# Fitting an antibody to a DUF302 domain-containing protein

How does a binder grip a surface where charged side chains lie among greasy ones? Covering hydrocarbon is favorable, but covering a charge strips away water that new partners must replace. Our target, a DUF302 domain-containing protein from Cytophagia, poses this problem at a largely helical site.

Target sequence: MNTISRNFEGFDEVHLEELLKSNFKEIGFGVLHEIDFQETLQNKIGKDIGLYKQLQICNPSLAYEAIQLDPTIGIQLPCNVVIRKEENGLAVDIQSPLDSIPNNSPKDLRDMAEELTQKIEKLLEEIDN

Starting antibody Fv: VH: QVQLQESGPGLVKPSETLSLTCTVSGFSVSDANDHWVRQAPGKGLEWLGVIDVLGDTDYNTPFTSRLTISVDTSKNQFSLKLSSVTAADTAVYYCARSLFGYFQHWGQGTLVTVSS VL: EIVLTQSPDFQSVTPKEKVTITCRASQSLYHGLHWYQQKPDQSPKLLIKHATKPESGIPSRFSGSGSGTDFTLTINSLEAEDAATYYCQQALEEPRTFGQGTKLEIK

Folding the sequences together gives this model.
């Protein structure tokens, strides 16, 4: 089970989010939904946790193949991305596509998930200073 | 090693359809975003459009009614069709491949002349 | 559409001079500006990605700087082989756009 994480110093949160979304599209992930936890928790319980936003990203081919193999896999989909405030900048945490496919998946599906994981790792390197 | 190579007729008559193919080797055509860029003689680079890794297309505004970009995964190729050409469409046409916003790999370019 | 405006359009240069080319964007690109070199009768070649990061194999005399709307490509000691046209490019929004180009010629 692997989370891909990186800290970004010197980034504005709006700018980092826009760069992430643009680059996710470049590597085949669409953003299906967003959850603003800071706003939600402030509104629901009056607590401010600082910037904490979740993006739900999806590679349609990976999702289709995973669901065909195991209909219950949907509880592990889509890949979640967290953008959160850190003391010295912003942090991004991304669920690996390898953790979004069934255990014992066929080699071709595991190869696809591994390639996508590597593209996500490269994406974080490409957008960082 | 990724290589891109344009192919197609170098001469097209006005009002006909310009048709070009880019053959990709070293990588699958589906592993990156596939673009067409052109350059009229003595002029700058003009982005025409893309077919992305999801198979979605996006075309530069002046070309939305005339341009079709498609992919053939079995041949590892992607193609351009530009209908109703005029002399203004005379240019060197490049195929190019992107991930992360920049064009790292380019074909050599092919000159297409629109003339009677 | 994001317009990229390069300056100058043309410059006659002498070998070993420091050369500066600018690119101004009509809206903030953050770091999402890329530079290309195109020699006569050749395809464009990627030089600098994300404003400041040289592509592998690019000579150290080439550097990029800037962020937001104002970007600079610098050639610190021009060589004769650097005579070419240079383009900036953005992909933050579609349509993807290039600057109009800056042509460098050797005096």
């Amino acid at each position: 089970m692997n989370t891909i994480s990186r800290n970004f110093e010197g980034f504005d949160e709006v700018h980092l989010e826009e760069l992430l979304k643009s680059n996710f599209k470049e590597i085949g992930f669409g953003v299906l939904h967003e959850i603003d936890f800071q706003e939600t928790l402030q509104n629901k319980i009056g607590k401010d946790i600082g910037l904490y936003k979740q993006l739900q990203i999806c590679n349609p081919s990976l999702a289709y193949e995973a669901i065909q193999l195991d209909p219950t896999i949907g509880i592990q989909l889509p890949c979640n991305v967290v953008i959160r405030k850190e003391e010295n900048g912003l942090a991004v945490d991304i669920q690996s596509p390898l953790d979004s496919i069934p255990n014992n998946s066929p080699k071709d599906l595991r190869d696809m998930a591994e390639e996508l994981t590597q593209k996500i790792e490269k994406l974080l390197e490409e957008i960082d200073n | 090693q990724v290589q891109l190579q344009e192919s197609g007729p170098g001469l097209v008559k006005p009002s006909e359809t310009l048709s070009l193919t880019c053959t990709v080797s070293g990588f699958s055509v589906s592993d990156a975003n596939d673009h067409w860029v052109r350059q009229a003689p003595g002029k700058g680079l003009e982005w025409l459009g893309v077919i992305d890794v999801l198979g979605d297309t996006d075309y530069n505004t002046p070309f939305t009614s005339r341009l079709t970009i498609s992919v053939d995964t079995s041949k590892n190729q992607f193609s351009l069709k530009l209908s109703s050409v005029t002399a203004a469409d005379t240019a060197v046409y490049y195929c190019a491949r992107s991930l992360f916003g920049y064009f790292q790999h380019w074909g050599q370019g092919t000159l297409v002349t629109v003339s009677s | 559409e994001i317009v990229l405006t390069q300056s100058p359009d043309f410059q006659s240069v002498t070998p070993k001079e420091k050369v500066t080319i600018t690119c101004r964007a009509s809206q903030s690109l953050y770091h999402g500006l890329h530079w290309y070199q195109q020699k006569p009768d050749q395809s464009p070649k990627l030089l600098i990605k994300h404003a400041t990061k040289p592509e592998s194999g690019i000579p150290s005399r080439f550097s990029g700087s800037g962020s937001g709307t104002d970007f600079t490509l610098t050639i610190n000691s021009l060589e004769a082989e650097d005579a070419a046209t240079y383009y900036c490019q953005q992909a933050l929004e579609e349509p993807r756009t290039f600057g109009q180009g800056t042509k460098l010629e050797i005096k």

Every structure and binding effect here is computed, and none is measured. Numbering runs sequentially along each chain, not by an antibody scheme. Binder residues carry VH or VL; all others belong to the target. Each mutant is compared with the working design, the best so far.

## VL His50Arg

Problem: Imagine changing only VL His50 to arginine. How would affinity compare?

Solution: Predicted affinity is lower. This CDR-L2 histidine rests against Glu126, hydrogen-bonding to its side chain and backbone. Arginine offers a complementary charge, but the mutant cannot be placed reliably. Histidine's fit may matter more than charge, and it stays.

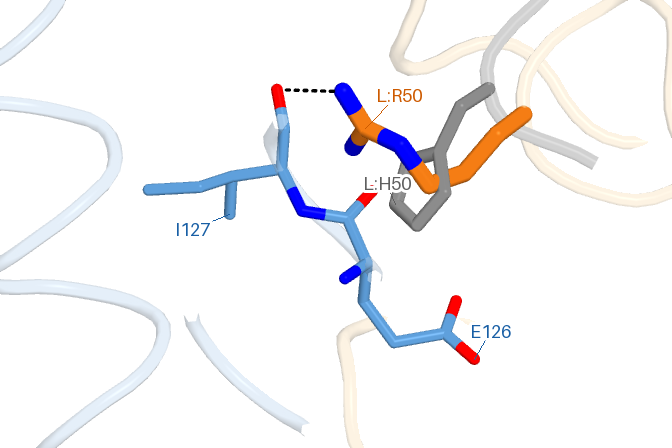
VL His50Arg beside Glu126 and Ile127, with the old side chain gray, the new one orange and target residues blue. These views use one predicted model apiece and draw its polar contacts as dashes; some don't hold up in repeat predictions, and the text doesn't count them.

## VH Phe100Asn

Problem: How does VH Phe100Asn change affinity?

Solution: It is predicted to lower it. This CDR-H3 ring lies against Ile27, Lys122, Leu123 and Glu126, while its backbone hydrogen-bonds to Glu26. The mutant's position is uncertain, but small, polar asparagine probably cannot cover that much hydrocarbon. Phenylalanine remains.

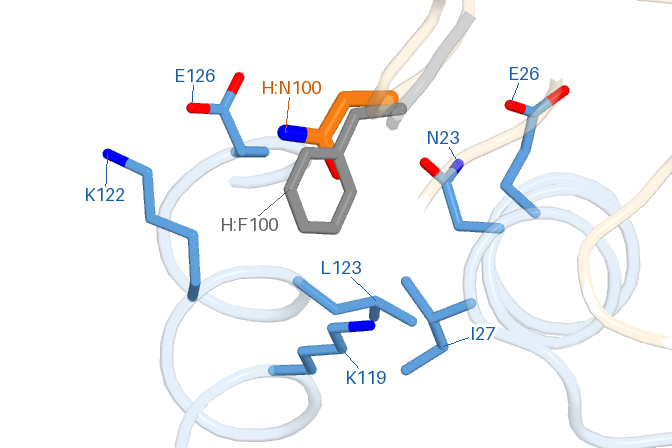
VH Phe100Asn, overlaid on the earlier pose, near Ile27, Lys122, Leu123 and Glu126.

## VL Tyr30Lys

Problem: Does VL Tyr30Lys give better affinity than the working design has?

Solution: No, computed affinity is poorer, and the mutation is dropped. The CDR-L1 tyrosine leans on His15 and Leu19. A flexible, charged lysine plausibly suits that patch less than a ring does, though its contacts are unresolved.

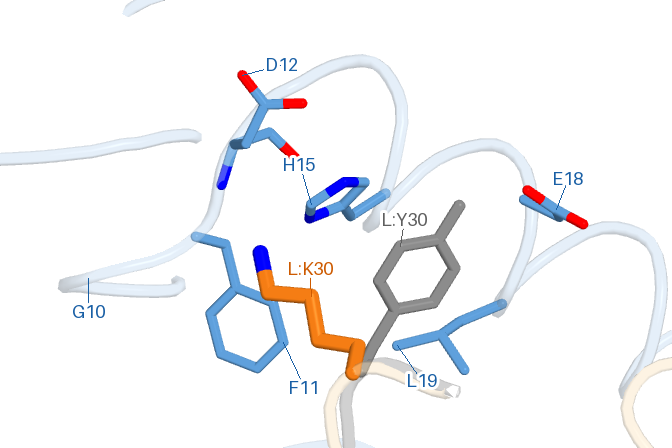
VL Tyr30Lys, overlaid on the earlier pose, near Phe11, His15 and Leu19.

## VH Phe100Glu/VL Tyr30Phe

Problem: Is VH Phe100Glu/VL Tyr30Phe likely to make the binder stickier?

Solution: No, it is modelled as less sticky, so neither mutation is kept. No dependable structure emerges. Glutamate would bring negative charge where the VH ring met Leu123 and Glu126, while VL Phe30 preserves a ring for His15 and Leu19. Glutamate is the likelier culprit, but neither is tested alone.

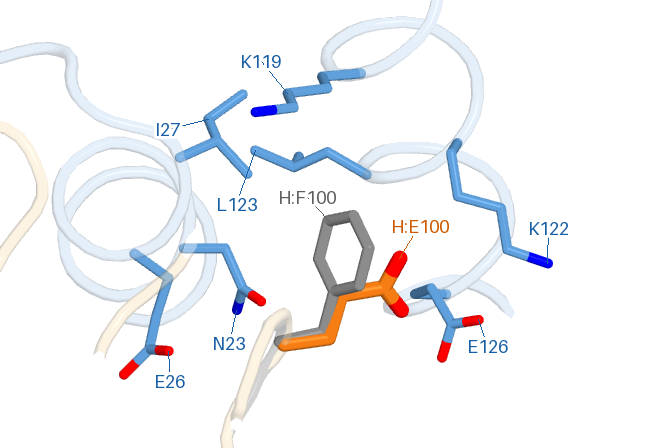
VH Phe100Glu, overlaid on the earlier pose, near Ile27, Leu123 and Glu126.

## VL His31Phe

Problem: What is the effect of VL His31Phe on binding?

Solution: Neutral, by prediction. This CDR-L1 histidine touches and hydrogen-bonds to Asn129. Phenylalanine's ring cannot make that bond, suggesting it is dispensable, although the mutant's geometry is uncertain. The working design stands.

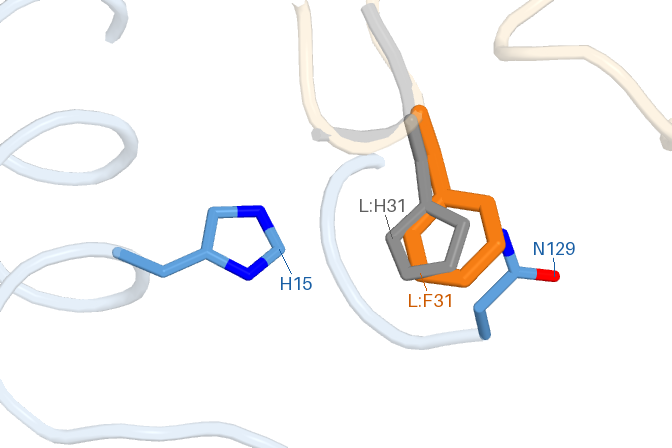
VL His31Phe near His15 and Asn129.

## VH Asn33Tyr

Problem: Suppose the only difference is VH Asn33Tyr. How would affinity compare?

Solution: It is expected to be lower. In CDR-H1, asparagine sits against Glu26 and hydrogen-bonds to both its backbone and carboxylate. Tyrosine may be too bulky for this close arrangement, though no reliable model shows it. Asparagine stays.

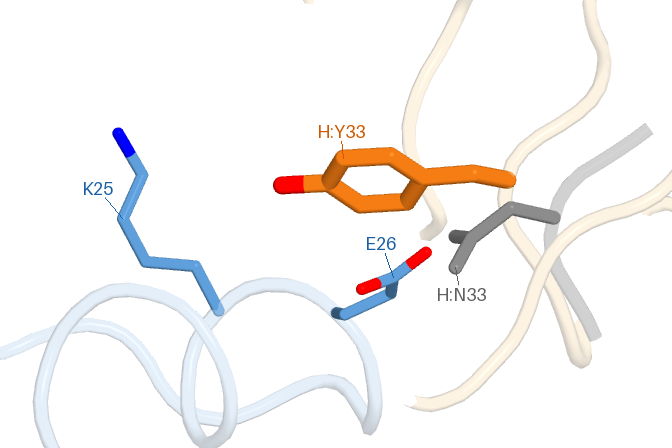
VH Asn33Tyr beside Lys25 and Glu26.

## VH Phe100Pro/VL Tyr30Asn

Problem: What does VH Phe100Pro/VL Tyr30Asn do to affinity?

Solution: It lowers predicted affinity, and both mutations are discarded. The rings facing Ile27 and Leu123 from VH, and His15 and Leu19 from VL, disappear together. Proline also constrains the backbone and lacks an amide hydrogen. The new arrangement is unclear, and these effects cannot be separated.

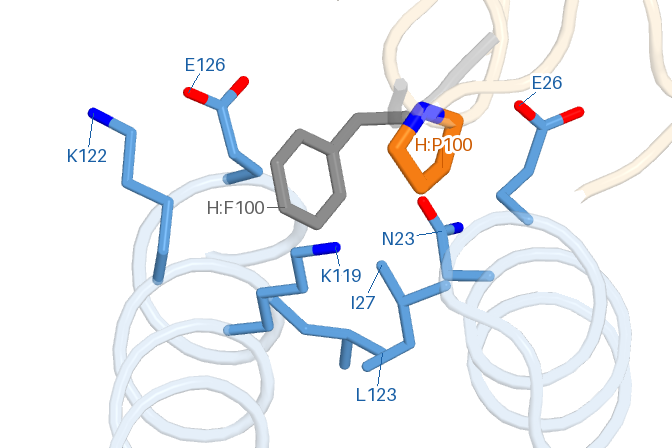
VH Phe100Pro, overlaid on the earlier pose, near Glu26, Ile27 and Leu123.

## VL Arg96Ser

Problem: Does VL Arg96Ser improve on the working design's affinity?

Solution: No, modelled affinity is poorer. This CDR-L3 arginine forms a salt bridge with Glu26. The mutant's placement is doubtful, but short, neutral serine presumably leaves that carboxylate without a countercharge. Arginine is retained.

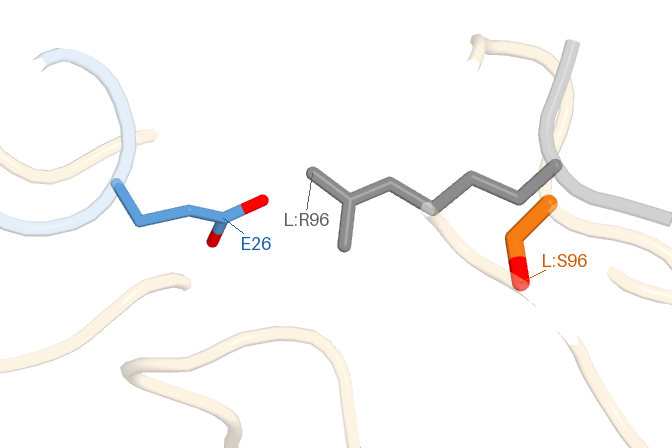
VL Arg96Ser near Glu26.

## VL Leu92Ile

Problem: Should VL Leu92Ile make the binder stickier?

Solution: No, the prediction is less sticky, so leucine stays. This CDR-L3 residue rests on Glu18. Isoleucine branches closer to the backbone and may fit differently, but without a trustworthy structure the cause remains open.

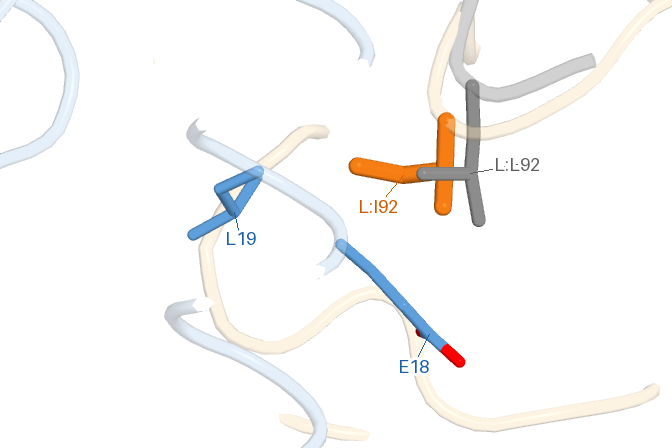
VL Leu92Ile beside Glu18 and Leu19.

## VH Gly101Leu

Problem: What is the effect of VH Gly101Leu on binding, in brief?

Solution: Strongly positive in the prediction, and this becomes the working design. Glycine in CDR-H3 offers only a backbone hydrogen bond to Glu26. Leucine keeps it and settles against Ser22, Asn23 and Glu26, apparently filling unused space along the helix. Elsewhere, VL His31 gains contact with Phe11, and the VL Leu92 backbone hydrogen-bonds to Ser22, so some benefit may come from a better overall seating.

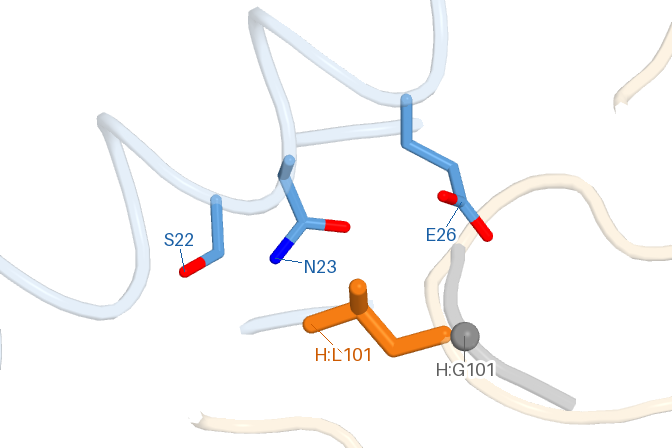
VH Gly101Leu beside Ser22, Asn23 and Glu26.

## VH Phe100Tyr

Problem: Picture the working design with just VH Phe100Tyr added. How would affinity compare?

Solution: Computed affinity is higher, and tyrosine is carried forward. The ring still meets Ile27, Lys122, Leu123 and Glu126, and its hydroxyl now hydrogen-bonds to the backbone of Lys119. Unlike asparagine, glutamate or proline, tyrosine preserves the aromatic surface, which probably lets the added bond count as a net gain.

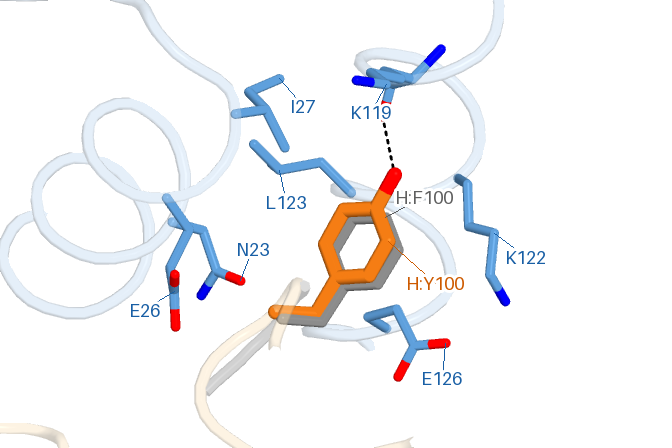
VH Phe100Tyr among Ile27, Lys119, Lys122, Leu123 and Glu126.

## VL Glu93Phe

Problem: How does VL Glu93Phe alter affinity?

Solution: It leaves predicted affinity about unchanged and is not adopted. This CDR-L3 glutamate lies near the like-charged Glu18 in the starting design, but by now has no lasting target contact. Phenylalanine only grazes Glu18, seemingly too little to matter.

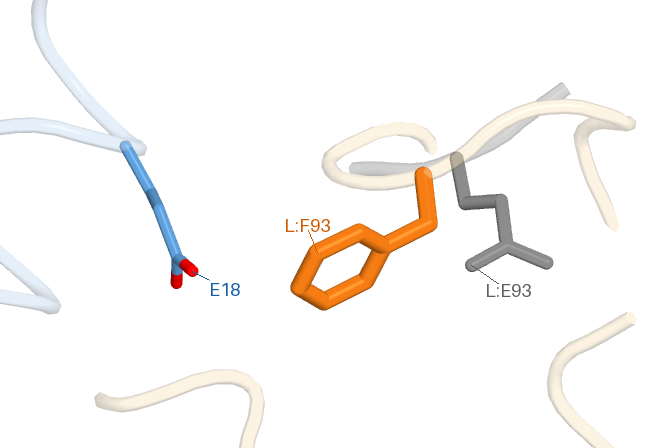
VL Glu93Phe near Glu18.

## VH Asp52Asn/VL Gly32Ser

Problem: Does VH Asp52Asn/VL Gly32Ser give better affinity?

Solution: Yes, modelled affinity is better, and both mutations join the working design. In CDR-H2, aspartate brushes Lys25, whereas asparagine makes no persistent contact. In CDR-L1, serine lightly touches Leu19, where glycine had no steady partner. These contacts do not explain the gain. Removing negative charge near an acidic site might help, but neither mutation can be credited alone.

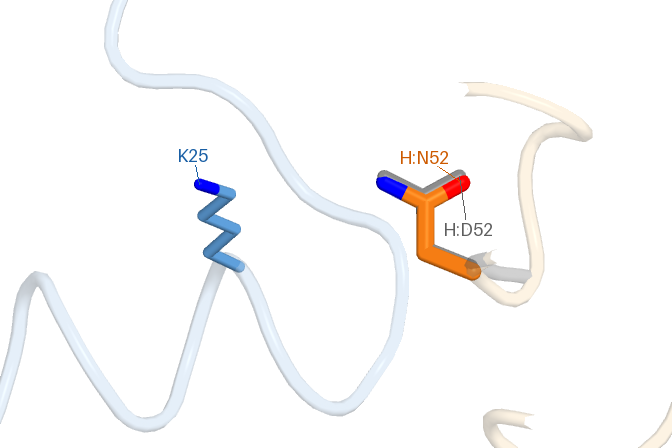
VH Asp52Asn near Lys25.

## VL Leu92Ser

Problem: Is the binder likely to be stickier with VL Leu92Ser?

Solution: No, it is expected to be less sticky, and leucine remains. Serine loses the contact with Glu18. Since isoleucine also fares worse, both leucine's size and its shape seem to matter.

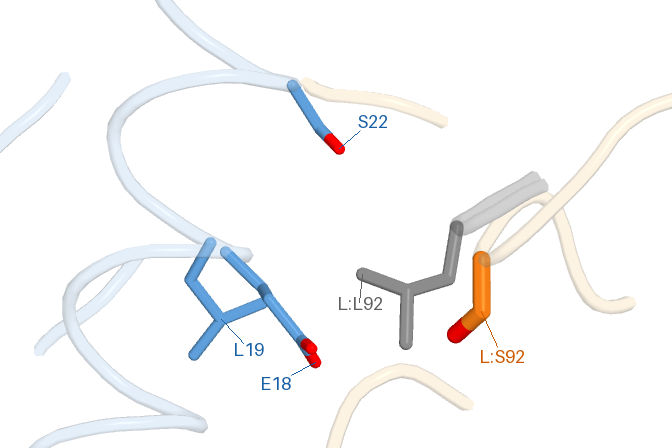
VL Leu92Ser near Glu18, Leu19 and Ser22.

## VH Leu101Lys

Problem: How does VH Leu101Lys affect binding?

Solution: Negatively, as computed, so leucine is kept. Lysine retains the contacts with Ser22, Asn23 and Glu26 and adds a hydrogen bond to Ser22. VH Leu99 also reaches Lys119, but VH Tyr100 loses its bond to that residue's backbone. This loss, or the cost of partly burying a charge, may outweigh the additions.

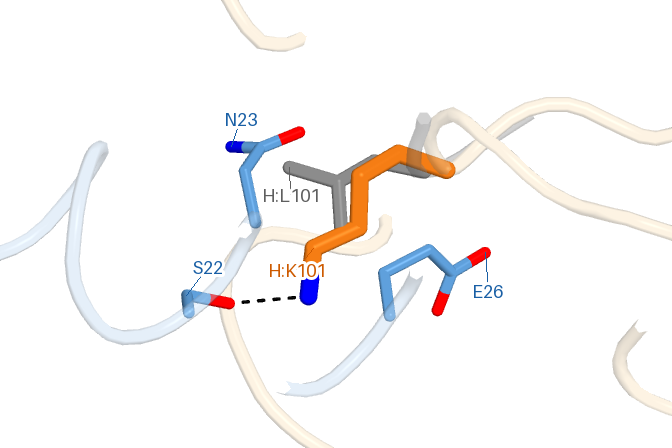
VH Leu101Lys beside Ser22, Asn23 and Glu26.

## VH Asp56Glu

Problem: Consider a mutant differing only by VH Asp56Glu. How would affinity compare?

Solution: Predicted affinity is comparable, and the working design is unchanged. Neither side chain steadily engages the target from this CDR-H2 position, and the charge is the same.

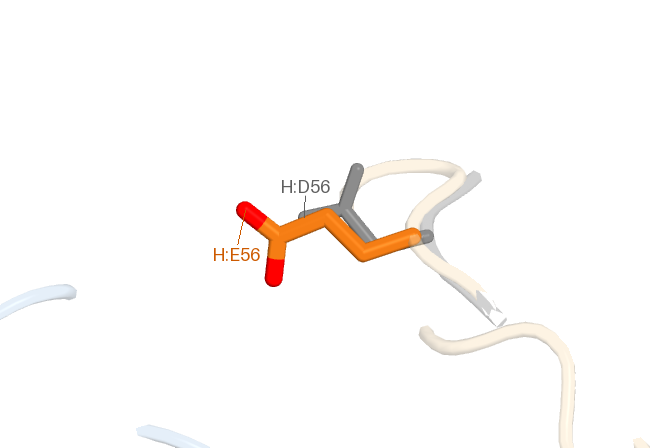
VH Asp56Glu, with no target residue close enough to draw.

## What this target wants

The best design combines VH Asp52Asn/Phe100Tyr/Gly101Leu with VL Gly32Ser. It is predicted to bind far better than the start, with a confidently modelled interface.

Final sequence: VH: QVQLQESGPGLVKPSETLSLTCTVSGFSVSDANDHWVRQAPGKGLEWLGVINVLGDTDYNTPFTSRLTISVDTSKNQFSLKLSSVTAADTAVYYCARSLYLYFQHWGQGTLVTVSS VL: EIVLTQSPDFQSVTPKEKVTITCRASQSLYHSLHWYQQKPDQSPKLLIKHATKPESGIPSRFSGSGSGTDFTLTINSLEAEDAATYYCQQALEEPRTFGQGTKLEIK

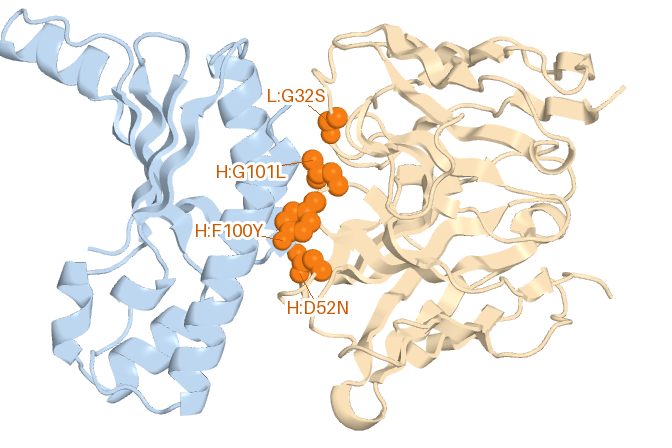
The final complex, with the target pale blue, the binder pale orange and side chains differing from the start as orange spheres.

The predictions favor an aromatic ring at VH 100, preferably tyrosine to reach the Lys119 backbone, and leucine at VH 101 against Ser22, Asn23 and Glu26. They also favor giving the target's carboxylates polar partners: VH Asn33, VH Ser98 and VL Arg96 for Glu26, and VH Tyr102, VL His50 and VL Lys49 for Glu126. Among these, only VH 33, VL 50 and VL 96 are probed by mutation.

Nearby, they favor keeping VL Tyr30, which ends up against Phe11 and His15, keeping VL Leu92 on Glu18, and taking VH Asn52 and VL Ser32 as a pair. They argue against removing the rings at VH 100 and VL 30, disturbing the partners of Glu26, or introducing positive charge at VL 30, VL 50 or VH 101 merely because the site is acidic.